Student: What are the target and the starting design?

Tutor: The target is a bacterial ATP-dependent zinc protease, possibly just one domain of it: MGKGESVRPTVGWREWVSLPDIGIDRIKGKIDTGARTSALHAVDLHQYFDEGVLRIRFRVYPVQRDSTSHLTCDAEVIDERSVKISAGVAEVRPVIRTNLCLGASCWPIDLTLTDRASMGFRLLLGRRALQRRVLVDPSRSFLSLDPTS

The starting design is a 65-residue helical minibinder: NREEREAAQIFNLAELIKEAKEAEGEEKRQKVNAILAIIEKDLETMPAYRETLEQMQSFLKRLLQ

Predicted structure:
Amino acid sequence: MGKGESVRPTVGWREWVSLPDIGIDRIKGKIDTGARTSALHAVDLHQYFDEGVLRIRFRVYPVQRDSTSHLTCDAEVIDERSVKISAGVAEVRPVIRTNLCLGASCWPIDLTLTDRASMGFRLLLGRRALQRRVLVDPSRSFLSLDPTS
Amino acid sequence: NREEREAAQIFNLAELIKEAKEAEGEEKRQKVNAILAIIEKDLETMPAYRETLEQMQSFLKRLLQ
Repeated sequence: MGKGESVRPTVGWREWVSLPDIGIDRIKGKIDTGARTSALHAVDLHQYFDEGVLRIRFRVYPVQRDSTSHLTCDAEVIDERSVKISAGVAEVRPVIRTNLCLGASCWPIDLTLTDRASMGFRLLLGRRALQRRVLVDPSRSFLSLDPTS
Repeated sequence: NREEREAAQIFNLAELIKEAKEAEGEEKRQKVNAILAIIEKDLETMPAYRETLEQMQSFLKRLLQ
């Protein structure tokens, strides 16, 4: 790693982030270095084809434990990935590419959409989203500026 | 498995349509007609994707107009 490439902010194992291209201005994300690919918990997934583009409409509940507030989102499907969910069973998940804003920086990430919930988190940020962008302190939380503050 | 193969086929069709949309002239017509032939077969073999395949078909026919 070059000297100029070592300027990476330290983040905690969980952070408040935004996904502005799909209209999510604040969501709690877990830094999940055990996963290669990021995932967003979304429900009512509806894939469709419109004007030459494969798209997906979906709902996200960005406020934990609040099942009455939701956002309806829409994005281009750029890929599909098979993910094993149990022995001998696979699920195909659509992938979108969208900007993640974390702290002072924003950059595009690939994000699988899944209706399988993760405890306490709608958003899991994997190694591909974070590589060469941040350093993670597993003993700390919410080190980065809250996007709505 | 079948679900994986069908999903991959839908994505592949979307990529082919993107290429056809960006092509011009005779190349566009050839690409569109080739994709339409594939879709006719897929409508018989992948009924779970009927709506998406019909949307693709409709779009492709408009590209020829």

Every structure and binding effect discussed here comes from prediction, and none from measurement.

Student: How does the binder sit?

Tutor: Its first and third helices lie against target strands and a loop. On helix 1, E4 hydrogen-bonds to target S82 and touches V92, I10 and A14 rest on target L54, F11 covers target I78, D79 and E80, and I17 meets target F49. On helix 3, Q55, M56 and F59 gather around that same F49, with Q55 hydrogen-bonding to its backbone. Binder F59 also reaches the target's loop residues E51 and G52, and binder R62 forms a salt bridge with that E51.

Student: Taking this as the baseline, what verdict would you give the binder swap K21A?

Tutor: Neutral; predicted binding is flat. Binder K21, on helix 1, only grazes target E51, and alanine makes no lasting contact. The opposite charges might look useful, but such a marginal encounter apparently contributes little. The baseline keeps K21.

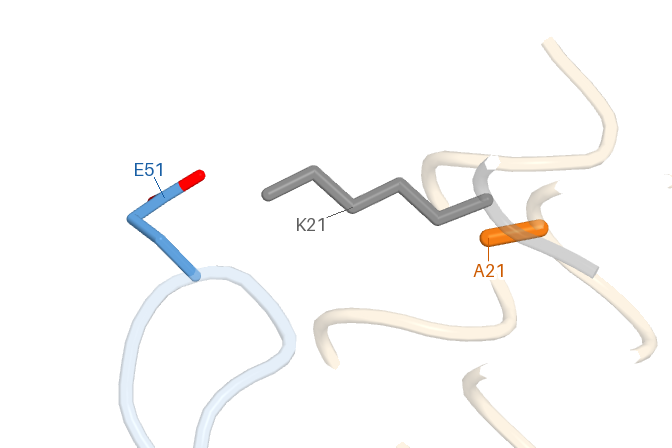
K21A near target E51, with the old side chain in gray, the new one in orange and the target in blue. The close-ups each come from a single predicted structure, whose polar contacts are dashed; the text counts only contacts that most of the models share.

Student: Is F59Y harmful or helpful to the complex?

Tutor: Helpful, in the prediction. Tyrosine lies against target F49, E51 and G52, just as phenylalanine does. It keeps the aromatic ring and adds a hydroxyl, which may suit the polar edge of the loop, though no new hydrogen bond appears to explain the gain. F59Y joins the baseline.

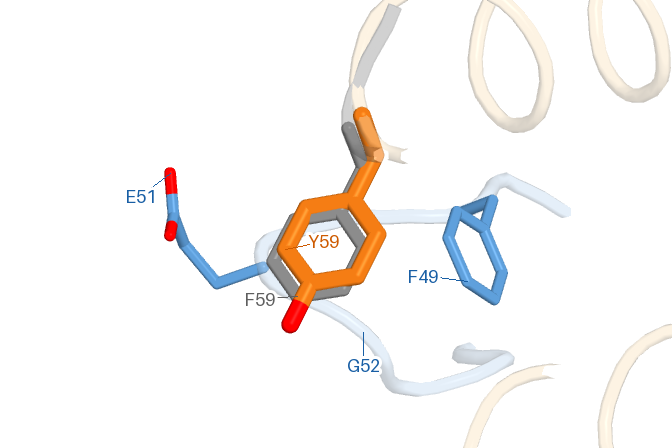
F59Y with target F49, E51 and G52.

Student: Does E3D with K18E compromise binding relative to the baseline?

Tutor: Yes, severely, according to the model. On helix 1, E3 merely brushes target V92, and aspartate loses that touch. Binder K18 has a salt bridge to target E76, which disappears when its charge is reversed. New contacts elsewhere, including binder F11 with target V77, do not compensate. The lost bridge is the likelier cause, although the swaps are not separated. Neither is kept.

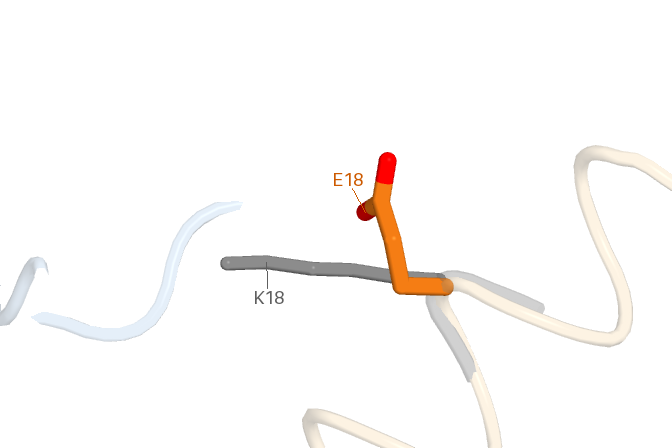
K18E, with the old binder laid onto the new pose and no target residue close enough to draw.

Student: How would you judge E4L with M56Q?

Tutor: Unfavourable; predicted binding goes down. Leucine at binder position 4 still touches target S82 and V92, but cannot make glutamate's hydrogen bond to the serine. Glutamine at 56 still meets target F49, but offers that ring a polar amide in place of a greasy methionine. Either could cost something, and the baseline stays.

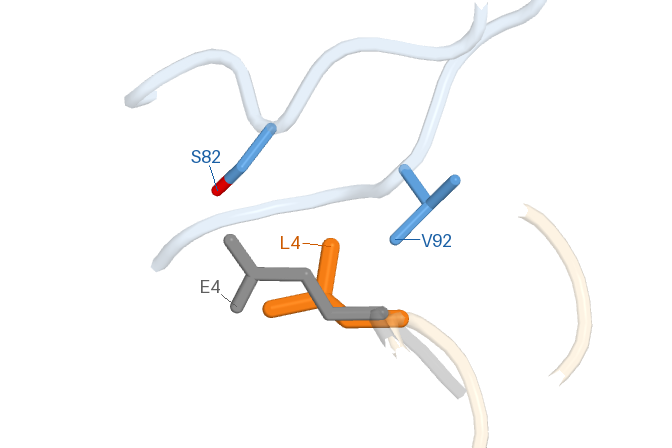
E4L with target S82 and V92.

Student: Do K21L and Q55I together help or harm the complex?

Tutor: They are predicted to harm it. Binder L21 settles against target E51, and I55 against target Q47, Y48 and F49, but isoleucine cannot supply the hydrogen bond from Q55 to the F49 backbone. The pose shifts. Helix 1 picks up other contacts, while I10 and A14 leave target L54 and E4 leaves target V92. That hydrogen bond may help hold the helices in register. Both swaps are dropped.

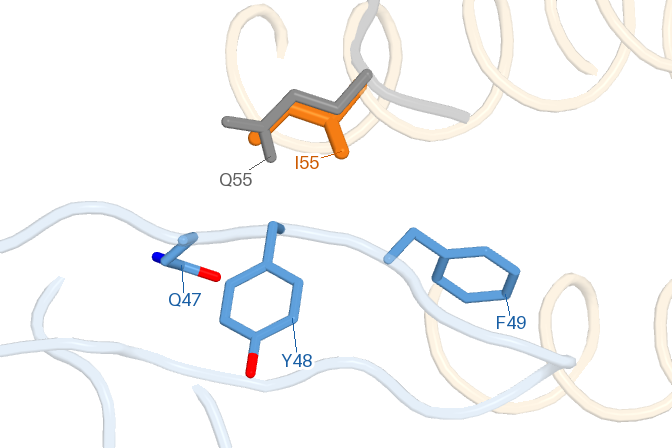
Q55I with target Q47, Y48 and F49, the old binder laid onto the new pose.

Student: Is binding compromised by A14K with M56S?

Tutor: Yes, the prediction is far worse, and it cannot place the binder reliably, so there are no new contacts to interpret. In the baseline, binder A14 sits against target L54 and M56 against target F49. A long, charged lysine may crowd the first spot, and a small, polar serine may leave the second uncovered. The baseline is unchanged.

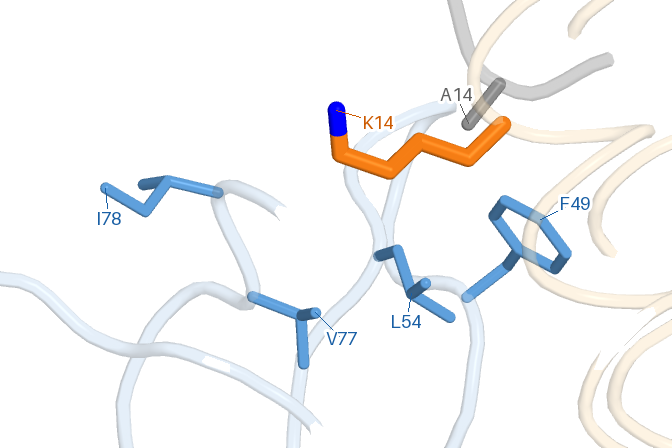
A14K with target F49, L54, V77 and I78.

Student: What is your verdict on E4I with R62K?

Tutor: Neutral; computed binding stays about level. Isoleucine at 4 gives up the hydrogen bond to target S82 and lies against target A90 and V92. Lysine at 62 preserves the salt bridge to target E51. So the S82 bond seems dispensable, at least in this combination, which casts some suspicion on M56Q in the earlier pair. Neither swap is adopted.

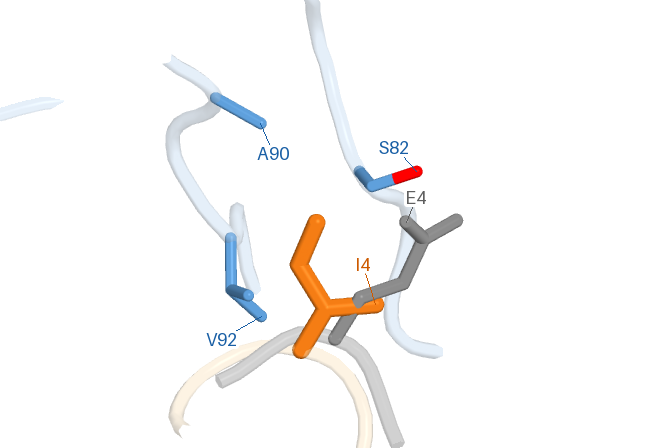
E4I with target S82, A90 and V92.

Student: Is F11N with the binder's own E51L helpful or harmful?

Tutor: Very harmful, as modelled. Binder F11 spans target I78, D79 and E80, whereas asparagine reaches only E80, albeit with a hydrogen bond. Binder E51, on helix 3, skims target H46, and the leucine has no stable contact here. A new hydrogen bond may be poor payment for lost nonpolar cover. The pair is discarded.

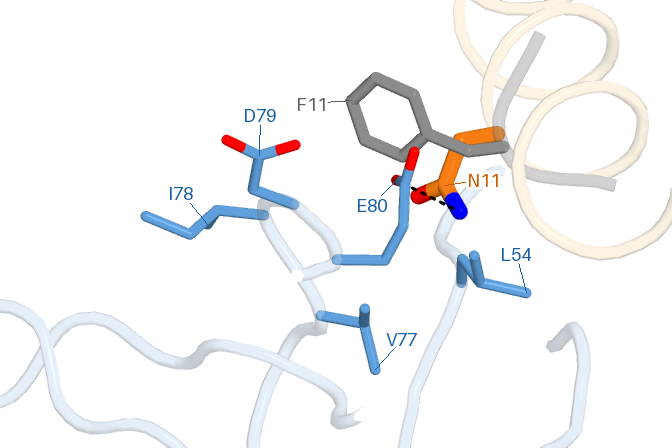
F11N with target L54, V77, I78, D79 and E80.

Student: Does binder E51L alone compromise binding?

Tutor: Yes, predicted binding falls, though less than with the pair. Both glutamate and leucine only skim target H46, so the contacts do not explain the loss. The comparison does suggest that F11N adds damage of its own. The baseline retains E51.

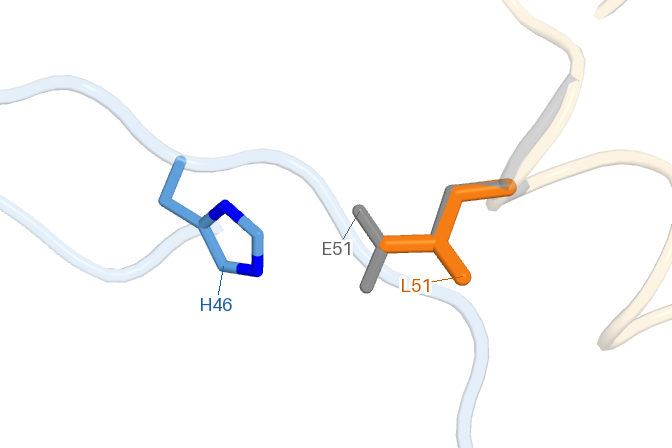
Binder E51L near target H46.

Student: How do you rate F11D with Y59F?

Tutor: Strongly unfavourable; predicted binding drops a long way. Aspartate at binder position 11 puts a negative charge beside target D79 and E80, where repulsion is expected. Binder A14 also loses target L54, and K18 loses its bridge to target E76. Phenylalanine at 59 keeps the same neighbours but undoes an earlier gain, so the aspartate probably shares the blame. Neither goes forward.

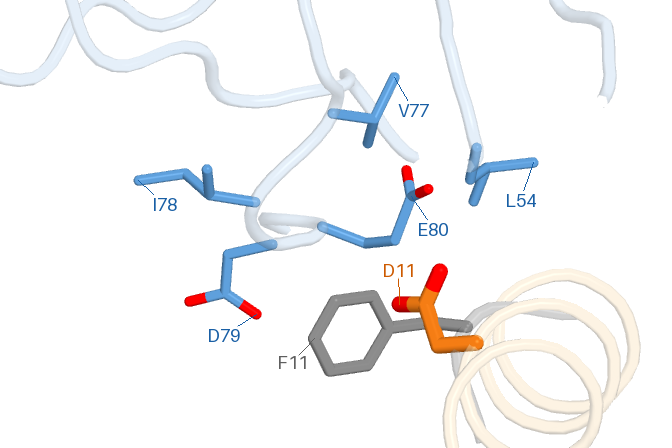
F11D with target L54, V77, I78, D79 and E80.

Student: Would A8F with F11V harm the complex or help it?

Tutor: The model has it helping greatly. Binder A8 contacts target E80 through a backbone hydrogen bond, while F8 lays its ring against that residue. Valine at 11 lets go of target I78 but stays against D79 and E80. Moving the bulk one helical turn along may fit this strand better while keeping the patch nonpolar, since even glutamate has a carbon stem to lean on. Neither swap can be credited alone, and both enter the baseline.

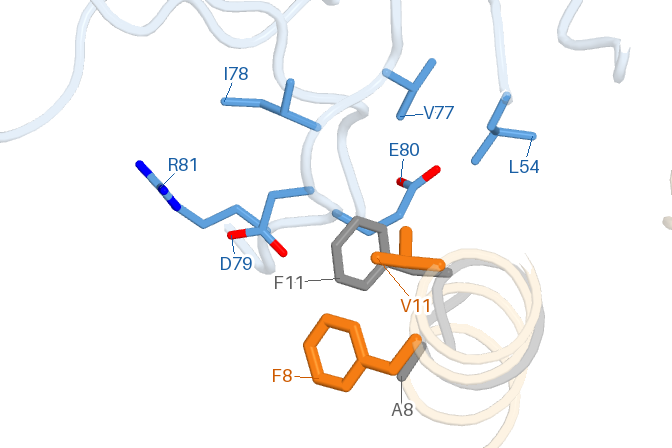
F11V and A8F with target L54, V77, I78, D79, E80 and R81.

Student: Do E15R and T52I compromise binding against this new baseline?

Tutor: No, they are a predicted improvement. Binder T52, on helix 3, only lightly touches target Q47, Y48, F49 and L54, whereas the more hydrophobic isoleucine makes firm contact with Q47. Position 15, on helix 1, has no persistent target contact with either residue, though arginine might help at a distance near this acidic surface. The visible change is at 52, but the gain belongs to the pair, and both are carried forward.

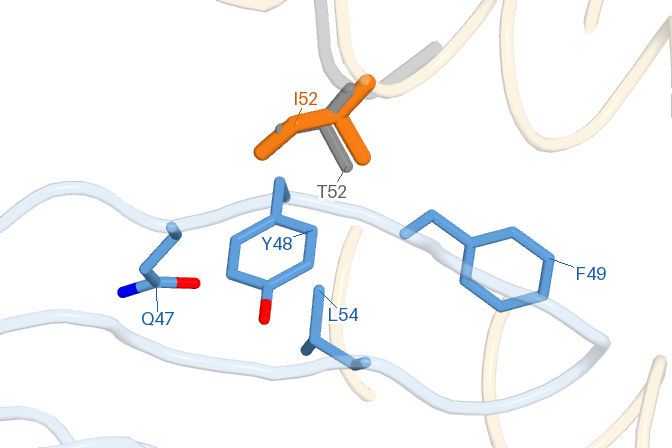
T52I with target Q47, Y48, F49 and L54.

Student: What verdict does V11Y with A14Q get?

Tutor: Very unfavourable; computed binding goes sharply down. Binder Y11 regains target I78 and hydrogen-bonds to its backbone, Q14 hydrogen-bonds to the backbone of target L54, and binder A7 gains target V92. Those richer contacts do not explain the fall. Perhaps two larger side chains crowd the interface now that F8 is present, or burying their polar groups costs more than the bonds return. The baseline keeps V11 and A14.

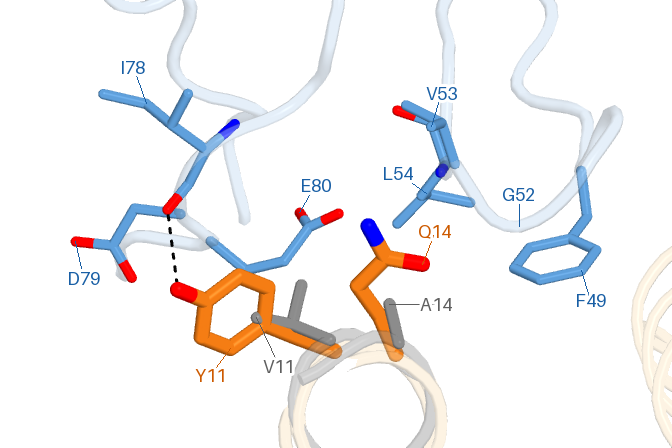
V11Y and A14Q with target F49, G52, V53, L54, I78, D79 and E80.

Student: Is Y59A helpful or harmful?

Tutor: Harmful, by the prediction. Alanine still touches target F49 but cannot reach E51 and G52 in the target's loop. Binder Q55 also stops nestling against F49, and the bridge from binder K18 to target E76 goes. The ring seems to steady the interface beyond its immediate neighbours, and Y59 stays.

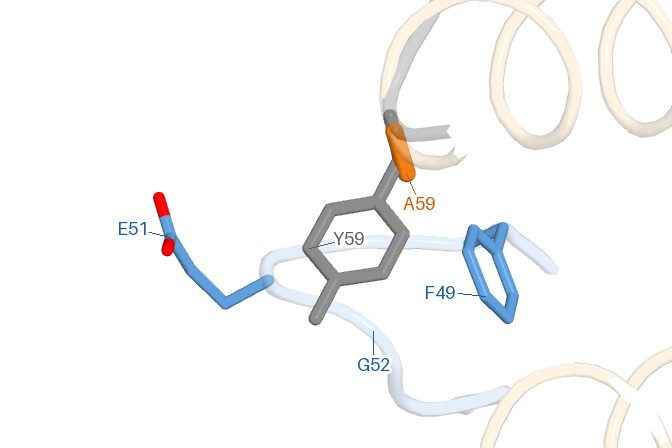
Y59A with target F49, E51 and G52.

Student: Do the binder swaps E51Q and I52K compromise binding?

Tutor: Yes, heavily, in the model. Binder Q51 loses the faint touch on target H46, and K52 trades target Q47 for L54, bringing a charged side chain against a hydrophobic one. Binder I17 and K21 gain contacts with the target's loop, but Q55 loses its hydrogen bond to the target F49 backbone. The lysine is a plausible culprit, yet replacing binder E51 has hurt before. Both swaps are left behind.

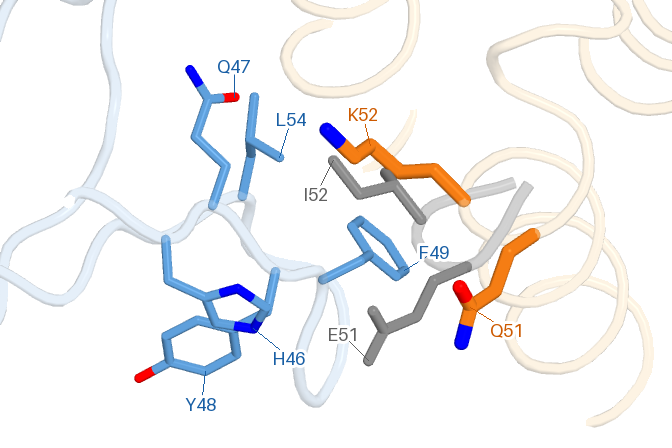
Binder I52K and E51Q with target H46, Q47, Y48, F49 and L54.

Student: How would you call A7V with Y59L?

Tutor: Unfavourable; predicted binding goes far down, and no trustworthy pose emerges. In the baseline, binder A7 lies against target E80, where a branched valine may not fit. Leucine at 59 is hydrophobic but lacks the flat ring that spans target F49, E51 and G52. Both explanations are tentative, and neither swap is kept.

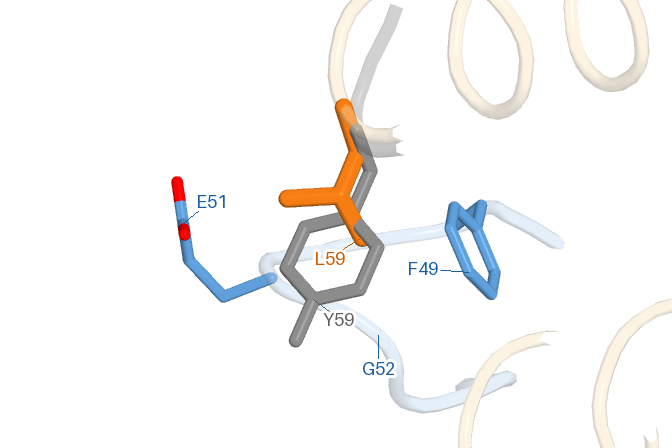
Y59L with target F49, E51 and G52.

Student: Which design comes out best overall?

Tutor: The one carrying A8F, F11V, E15R, T52I and F59Y. It has a confidently modelled interface and is predicted to bind far better than the start: NREEREAFQIVNLARLIKEAKEAEGEEKRQKVNAILAIIEKDLETMPAYREILEQMQSYLKRLLQ

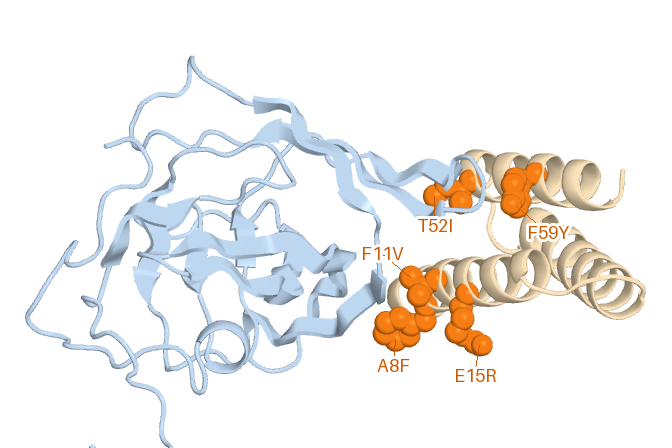
The whole final complex, with the target in pale blue, the binder in pale orange and side chains that differ from the start as orange spheres.

Student: So what does this target want from a binder?

Tutor: The predictions favor nonpolar cover on two patches. Along target D79 and E80, they favor an aromatic at binder position 8 paired with a compact hydrophobe at 11, beside a small A7. Around target L54 and F49, the best design uses I10, a small A14, I17 and M56, with I52 against target Q47. At 59 they favor an aromatic reaching the target's loop, and tyrosine over phenylalanine.

The polar links to preserve appear to be binder Q55 to the target F49 backbone, K18 to target E76, and a positive residue at 62 facing target E51. Binder E51 is also worth keeping, for unclear reasons, while 4 and 21 look more tolerant.

Predicted binding suffers in designs with acidic residues at 11 or 18, polar replacements at 11, 52 or 56, more bulk at 7 or 14, or no ring at 59. Most of that evidence comes from paired swaps, so the individual warnings remain inferences.